Reshaping a minibinder against a polyketide cyclase/dehydrase

The target was a polyketide cyclase/dehydrase from Hydrocarboniphaga. Its binding site comprised a largely nonpolar helical face, adjoining strands and several loops, with arginines scattered among them. The binder was a 70-residue protein with three helices. All structures and effects on binding were computed with a model rather than measured.

Target sequence: MTQQLIQLQHFFALPRERVFAYFVQHDNFGRLWWPAQCRWIKAAPNGDANGVGSVREIRVGLVRFEETTTEITPDSTIEYRVTRGGPFKNHVGRMRFSEVPGGTQLDYDIAFDCRWPLFGNFVSGVMHAAWLRGVNRAVDRLMSGDR

Starting binder sequence: EDDLDRLSERLREQLRKMREQMNDPDFLNEFVADPFGPFGDDDGDAFWFEPGDFRKALRSFFAAAEAVLQ

Structure prediction before any mutation:
């Protein structure tokens, strides 16, 4: 079993609360990962559509898995875990939002374990490539005033 | 940019190698009893796949990944 760690970063010339509010929403998060498809499954127990305990489904071709939001510190951190399906074990993502001069720094770590080392490394690389394209789309949507 | 192009070339080569590995039934038999490692003993939403469907699911994943590299 080989662990993969993907460390993604981006600077946004926007207030931390705006950037956080965008990415905490399952619909906006899903747009990062084209061509993966994202579908909201269920709200948090407290009724918040995007709160701790809320669930989204990710589909990549015929592969499906569910991600559950496991931790939120307002305007600061979002953690999620794959809780059903998918090809990996211990799959977790954590987004950290920091105030920095001129805007917000996002640090986004994704970790998972895989028994097929070449596949795990390949997926890590593909996710990095998808991130480079997807974060530019997120910038465009944020700058246009979308959510 | 140059970084994305370099990454894409590496990933295309990895993809080619994995497609070759998938054509070797002895290779996949090492993983078929547990094709992506132990997923635990959850109720298992059965939409993941049958054993024969594993290759189909993996090929569909590779096609999606290849689209990212375009």
């Amino acid at each position: 079993m080989t662990q993969q760690l993907i460390q993604l970063q981006h600077f946004f010339a926007l207030p931390r609360e705006r950037v956080f509010a965008y990415f905490v929403q399952h619909d906006n998060f899903g747009r990062l990962w084209w061509p993966a498809q994202c579908r909201w499954i269920k709200a948090a127990p407290n009724g918040d559509a995007n709160g701790v305990g809320s669930v989204r489904e990710i589909r990549v071709g015929l592969v499906r898995f569910e991600e559950t939001t496991t931790e939120i510190t307002p305007d600061s951190t979002i953690e999620y875990r794959v809780t059903r399906g998918g090809p990996f074990k211990n799959h977790v993502g954590r987004m950290r939002f920091s105030e920095v001069p001129g805007g917000t720094q996002l640090d986004y770590d994704i970790a998972f374990d895989c028994r097929w080392p070449l596949f795990g490394n390949f997926v890590s690389g593909v996710m990095h490539a998808a991130w480079l394209r997807g974060v530019n789309r997120a910038v465009d949507r944020l700058m246009s005033g979308d959510r | 940019e140059d970084d994305l192009d370099r990454l894409s070339e590496r990933l295309r080569e990895q993809l080619r190698k994995m497609r070759e590995q998938m054509n070797d039934p002895d290779f996949l038999n090492e993983f078929v009893a547990d094709p992506f490692g132990p997923f635990g003993d959850d109720d298992g939403d059965a939409f993941w796949f049958e054993p024969g469907d594993f290759r189909k699911a993996l090929r569909s994943f590779f096609a999606a990944a290849e689209a990212v590299l375009q």

Each round altered the baseline, the best design up to that point. Residues belong to the binder unless marked as the target's.

Round 1 combined Glu30Arg and Phe62Trp. Glu30 had grazed target Arg115, while Phe62, in helix 3, lay against target Phe119 and Phe122. When these substitutions were introduced, the predicted verdict for binding was impairment, and the baseline stood. Arg30 found no stable partner, and Trp62 only brushed the phenylalanines. The larger ring may have fitted poorly, or the new positive charge may have been unwelcome near target Arg115.

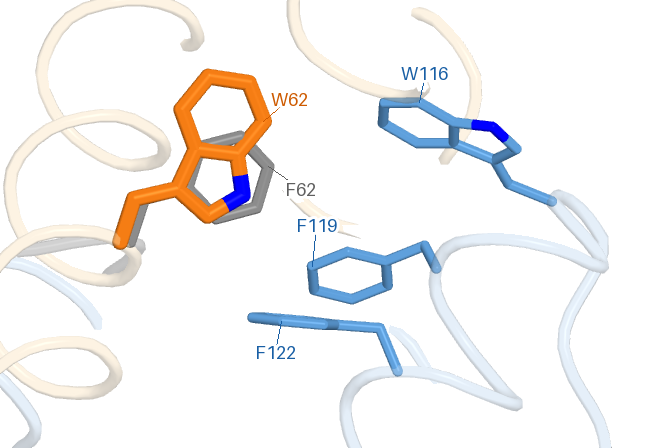
Phe62Trp beside target Trp116, Phe119 and Phe122, with the old side chain gray, the new one orange and target residues blue. Each close-up shows one of several predicted models, with close polar atoms joined by dashes; the discussion ignores those that don't recur across predictions.

Round 2 paired Met18Leu with Pro35Phe. Met18, in helix 1, had touched target Trp116, Leu118, Phe119 and Phe122; Pro35, in helix 2, had no lasting contact. Through these changes the predicted affinity rose, and the variant became the baseline. Leu18 kept its partners except target Trp116, while Phe35 reached target Val63, Pro87 and Phe119. The ring plausibly covered an unused nonpolar patch, although neither substitution was tested alone.

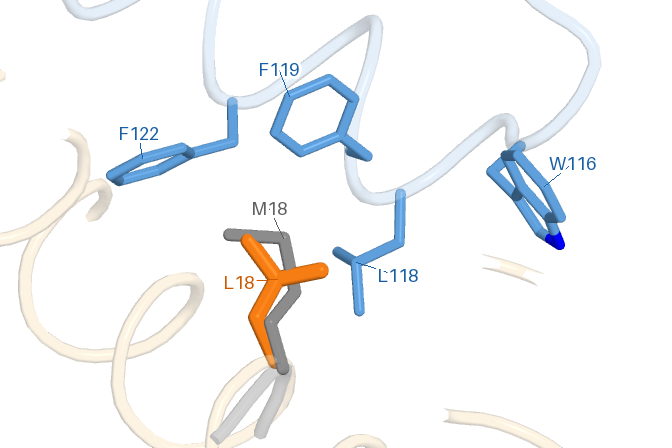
Met18Leu with target Trp116, Leu118, Phe119 and Phe122.

Round 3 introduced Gln14Trp, Leu18Trp, Phe31Tyr and Phe47Asp. Gln14 and Leu18 had shared target Leu118 and Phe122, with Gln14 also hydrogen bonding to target Asn121. Phe31 had met target Trp116 and Phe119, and the loop residue Phe47 target Arg64 and Gly85. For this variant, predicted affinity declined sharply, and it was discarded. None of the new residues held a contact. Added bulk and polarity probably disrupted close packing.

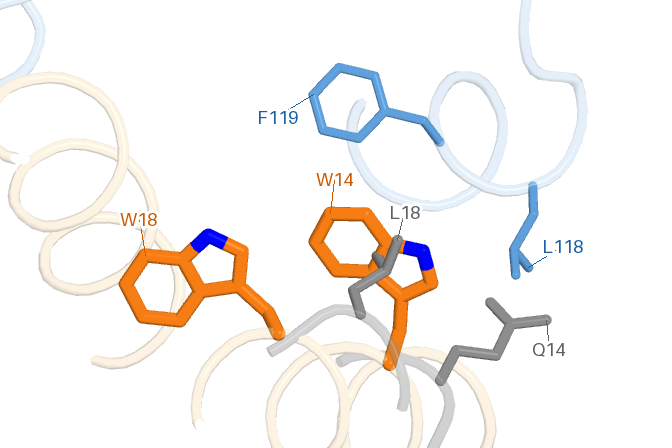
Gln14Trp and Leu18Trp near target Leu118 and Phe119, with the old binder superimposed on the new pose.

Round 4 tested Phe27Tyr and Val68Phe. Phe27 had rested on target Trp116, and Val68 on target Val126, Ala129 and Ala130. The substitutions reduced predicted affinity and were not kept. Tyr27 retained its partner, and Phe68 extended to target Trp34 and Pro35, but Phe35 lost target Val63 and Lys56 lost target Leu62. A larger residue may have gained local contact by displacing other parts of the binder.

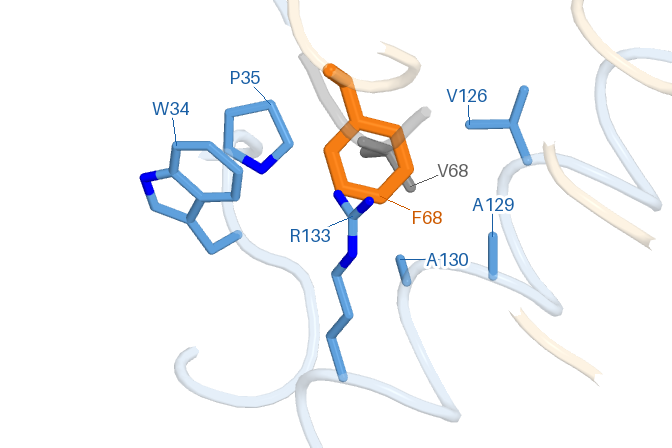
Val68Phe among target Trp34, Pro35, Val126, Ala129, Ala130 and Arg133.

Round 5 made Phe47Pro and Phe62Ala, replacing the rings that met target Arg64 and Gly85, and target Phe119 and Phe122, respectively. The pair greatly weakened predicted affinity and was rejected. Neither replacement held the target, the pose shifted, and helix 1 lost contacts with target Leu118 and Asn121. One or both rings probably helped seat the whole binder.

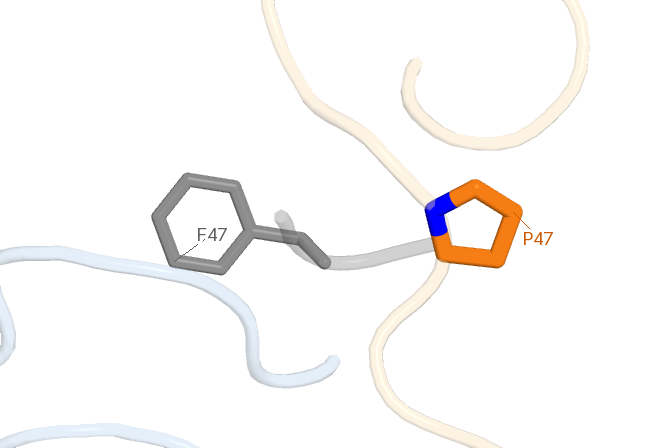
Phe47Pro, with the old binder superimposed on the new pose and no target residue near enough to draw.

Round 6 combined Leu15Arg, Phe47Leu, Trp48Asp and Ala64Ile. Leu15 had touched target Phe122, and Phe47 target Arg64 and Gly85. Trp48 had no stable partner, and Ala64 skimmed target Pro35 and Val60. With these introduced, the computed verdict was severe impairment, leaving the baseline in place. Arg15 still met target Phe122 and Ile64 pressed against both its neighbors, but Leu47 and Asp48 were unengaged. Ser60 lost its hydrogen bond to the backbone of target Leu62. A charge beside an aromatic surface, the missing rings or crowding could each have contributed.

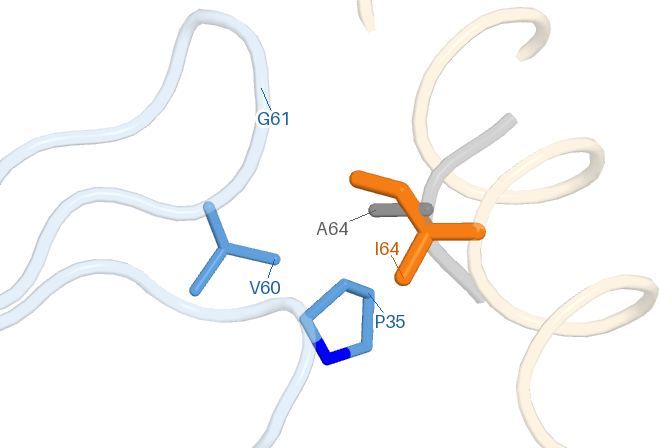
Ala64Ile beside target Pro35, Val60 and Gly61.

Round 7 tried Ser8Thr and Asp34Glu. Ser8 had grazed target Arg133; Asp34 had touched target Trp116 and formed a salt bridge with target Arg115. With the binder thus modified, predicted affinity held steady, and the baseline was retained. Thr8 remained peripheral, and Glu34 kept only target Trp116. The salt bridge apparently added little, as is common where water competes for the charges.

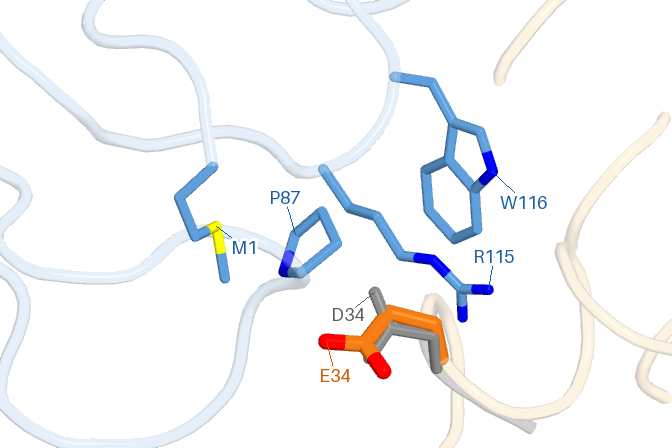
Asp34Glu with target Met1, Pro87, Arg115 and Trp116.

Round 8 introduced Leu4Glu, Asp34Gln, Trp48Thr and Ala67Tyr. Leu4 had covered target Ala129, Leu132 and Arg133. Asp34 had met target Arg115 and Trp116, Trp48 was unengaged, and Ala67 touched target Trp34. For this variant, predicted affinity declined, and it was dropped. Gln34 traded target Arg115 for Pro87, Tyr67 added target Pro35, and Thr48 stayed free. Glu4 made no contact, while Leu7 and Leu11 lost partners, suggesting that a charge in place of leucine loosened the start of helix 1.

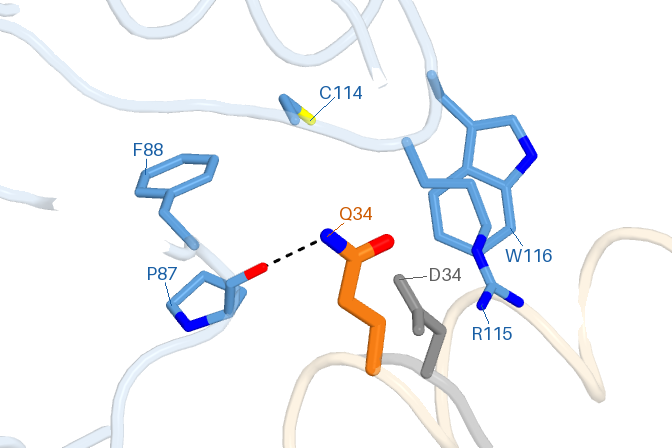
Asp34Gln with target Pro87, Phe88, Cys114, Arg115 and Trp116.

Round 9 made Leu18Phe, Phe47Trp, Trp48Gln and Val68Glu. Leu18 had adjoined target Leu118, Phe119 and Phe122; Phe47, target Arg64 and Gly85; and Val68, target Val126, Ala129 and Ala130. Trp48 had no partner. These substitutions greatly reduced predicted affinity and were discarded. The model could not place the binder reliably, so contacts offered no explanation. Burying glutamate on a nonpolar surface was one possible cost.

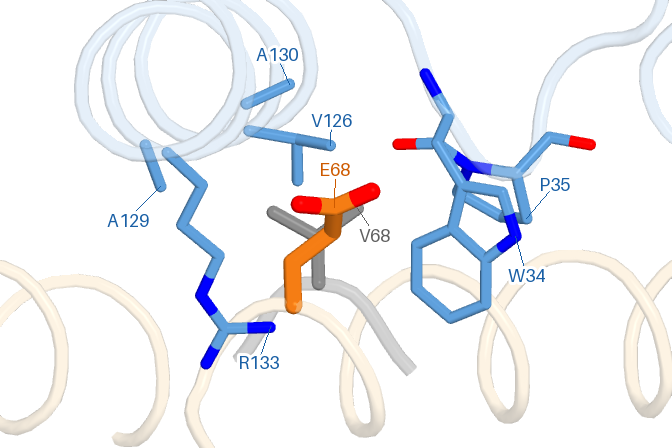
Val68Glu with target Trp34, Pro35, Val126, Ala129, Ala130 and Arg133.

Round 10 altered helix 1 with Asp3Glu, Leu7Val, Leu11Ser and Gln14Leu. Asp3 had been unengaged. Leu7 had touched target His128 and Ala129; Leu11, target Phe122, Gly125 and Val126; and Gln14, target Leu118, Asn121 and Phe122. The set improved predicted affinity and became the baseline. Glu3 hydrogen bonded to target His128 and touched target Leu132. Val7 added target Gly125, Ser11 touched only that glycine, and Leu14 lay against the former partners of Gln14. Smaller side chains may have let the helix settle over the glycine while leucine suited the nonpolar patch beyond, but the contributions were not separated.

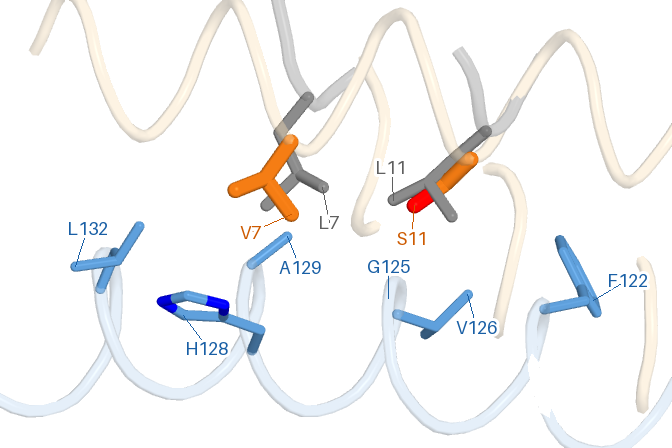
Leu7Val and Leu11Ser facing target Phe122, Gly125, Val126, His128, Ala129 and Leu132.

Round 11 tested Lys17Arg and Asn29Arg. Lys17 had leaned on target Leu118, whereas Asn29 had no partner. With both introduced, the predicted verdict was no appreciable change, and neither was kept. Arg17 preserved the contact, probably because its nonpolar stem resembles that of lysine, and Arg29 remained free.

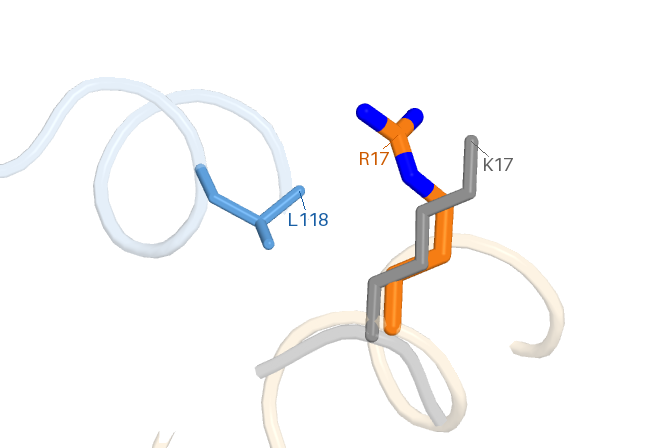
Lys17Arg beside target Leu118.

Round 12 made the loop substitutions Phe39Glu and Asp45Leu. Phe39 had no lasting contact, while Asp45 formed a salt bridge with target Arg84. Through these changes predicted affinity held about steady, so the baseline stood. Neither new residue engaged the target, but Phe47 now touched target Arg84, perhaps offsetting the lost charge pair.

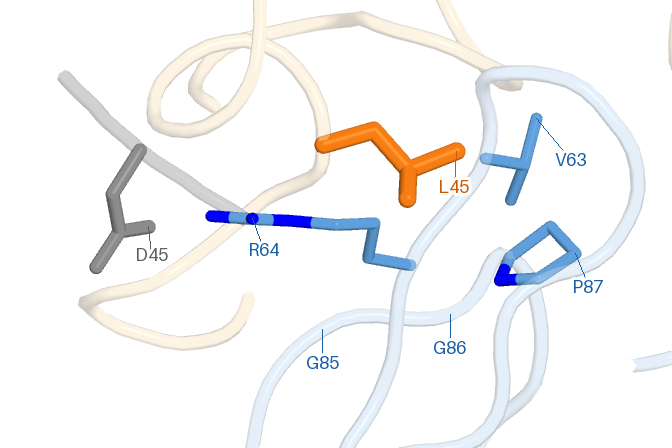
Asp45Leu near target Val63, Arg64, Gly85, Gly86 and Pro87, with the old binder superimposed on the new pose.

Round 13 restored starting residues through Glu3Asp, Val7Leu, Ser11Leu and Phe35Pro. Glu3 had engaged target His128 and Leu132, Val7 and Ser11 had flanked target Gly125, and Phe35 had reached target Val63, Pro87 and Phe119. For this variant, predicted affinity declined, and the baseline was retained. Leu11 regained target Phe122 and Val126, but Asp3 disengaged, Leu7 lost the glycine, and Pro35 merely brushed target Arg115. The replaced residues evidently mattered as a group, since Leu14 and Leu18 did not sustain the gains without them.

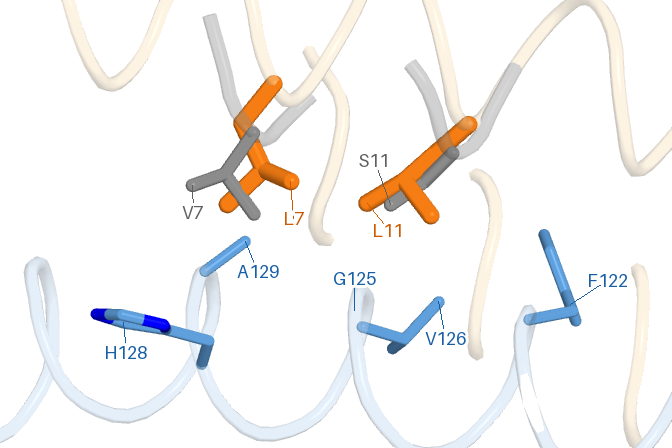
Val7Leu and Ser11Leu facing target Phe122, Gly125, Val126, His128 and Ala129.

Round 14 paired Asp5Glu, at a position without target contacts, with Asp45Leu, at the salt bridge to target Arg84. The substitutions were roughly neutral for predicted affinity and were not adopted. Both new residues were unengaged, and Phe47 again met target Arg84, reinforcing the inference that this bridge was dispensable.

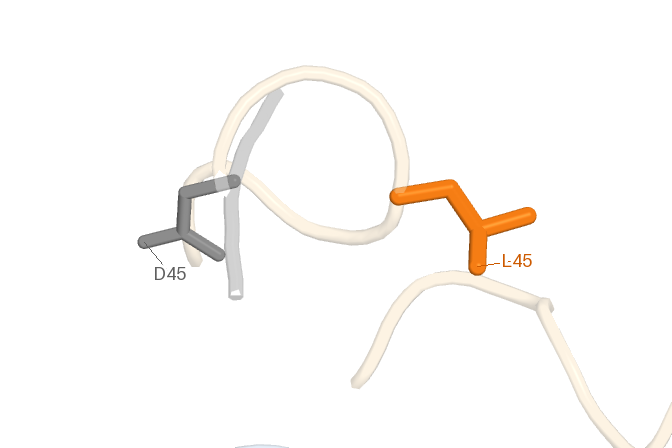
Asp45Leu, with the old binder superimposed on the new pose and no target residue near enough to draw.

Round 15 tried Leu4Phe and Pro51Leu. Leu4 had covered target Ala129, Leu132 and Arg133, and Pro51 had no partner. The pair left predicted affinity essentially as it was, and the baseline stood. Phe4 kept the same partners, while Leu51 stayed free. Read alongside round 8, this suggested that nonpolar character mattered more than exact shape at position 4.

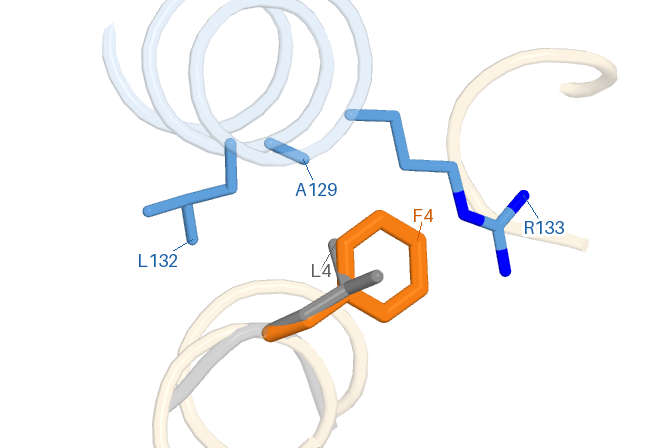
Leu4Phe against target Ala129, Leu132 and Arg133.

Round 16 combined Phe61Leu and Ala65Phe. Phe61 had touched target Val60, Val63 and Phe119, and Ala65 target Phe122 and Val126. With these introduced, the computed verdict was little change, and they were not carried forward. Leu61 lost target Phe119, while Phe65 gained it along with target Val123. Moving the ring one helical turn may have exchanged comparable packing.

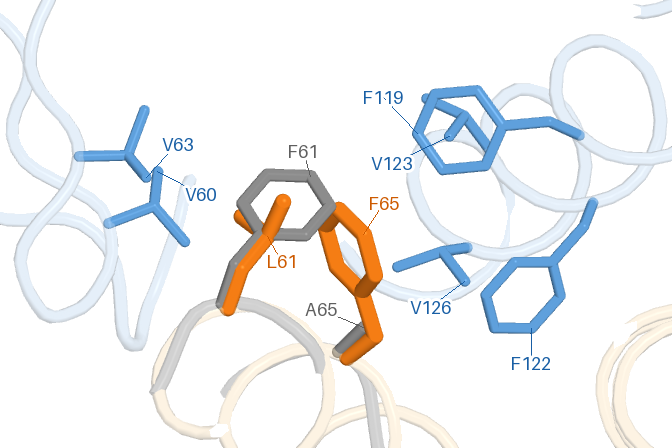
Phe61Leu and Ala65Phe among target Val60, Val63, Phe119, Phe122, Val123 and Val126.

Round 17 introduced Asp45Gln, Phe61Tyr, Leu69Trp and Gln70Leu. Asp45 had paired with target Arg84, Phe61 had met target Val60, Val63 and Phe119, and Leu69 had touched target Val126. The backbone of Gln70 hydrogen bonded to target Arg133. Through these changes predicted affinity fell steeply, and the variant was rejected. Gln45 only grazed its partner, Tyr61 kept just target Val60, and Leu70 met target Val126. Trp69 spread toward target Trp34 and Pro35, while Ser60 lost its hydrogen bond to target Leu62. The added hydroxyl or the bulky tryptophan may have dislodged helix 3.

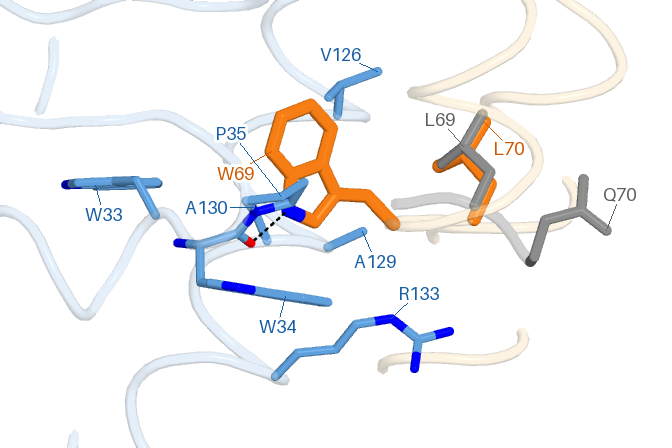
Leu69Trp and Gln70Leu with target Trp33, Trp34, Pro35, Val126, Ala129, Ala130 and Arg133.

The best design was that of round 10, carrying Asp3Glu, Leu7Val, Leu11Ser, Gln14Leu, Met18Leu and Pro35Phe. It was predicted to bind far better than the starting design, with a confidently modelled interface.

Final binder sequence: EDELDRVSERSRELLRKLREQMNDPDFLNEFVADFFGPFGDDDGDAFWFEPGDFRKALRSFFAAAEAVLQ

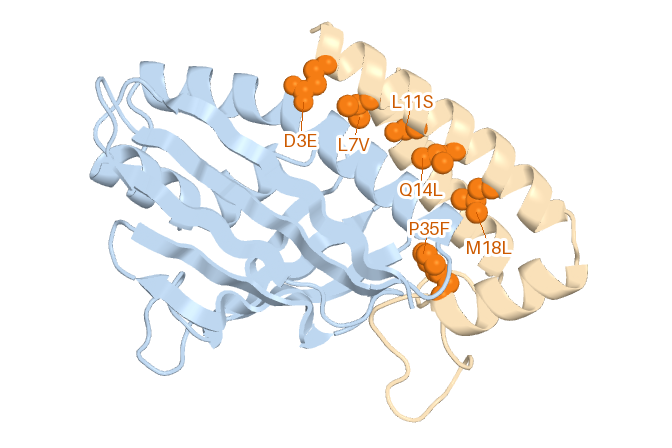
The final complex, with the target pale blue, the binder pale orange and side chains that differ from the start shown as orange spheres.

The predictions favored close nonpolar packing around target Trp116, Leu118, Phe119 and Phe122, supplied by leucines at binder positions 14, 15 and 18 and phenylalanines at 27, 31, 35 and 62. They favored small residues at 7 and 11 opposite target Gly125, a nonpolar residue at 4, and glutamate at 3 within reach of target His128. They also favored keeping Phe47 beside target Gly85, Ser60 bonded to the backbone of target Leu62, a nonpolar side chain at 61 and a compact one at 68. The salt bridges from positions 34 and 45 appeared optional.

Because substitutions came in groups, these preferences remain inferences. The predictions argued against larger rings at 14, 18, 62, 68 and 69, charges at 4, 15 and 68, and any of the tested replacements for Phe47. They also disfavored new local contacts that came at the expense of the binder's fit elsewhere.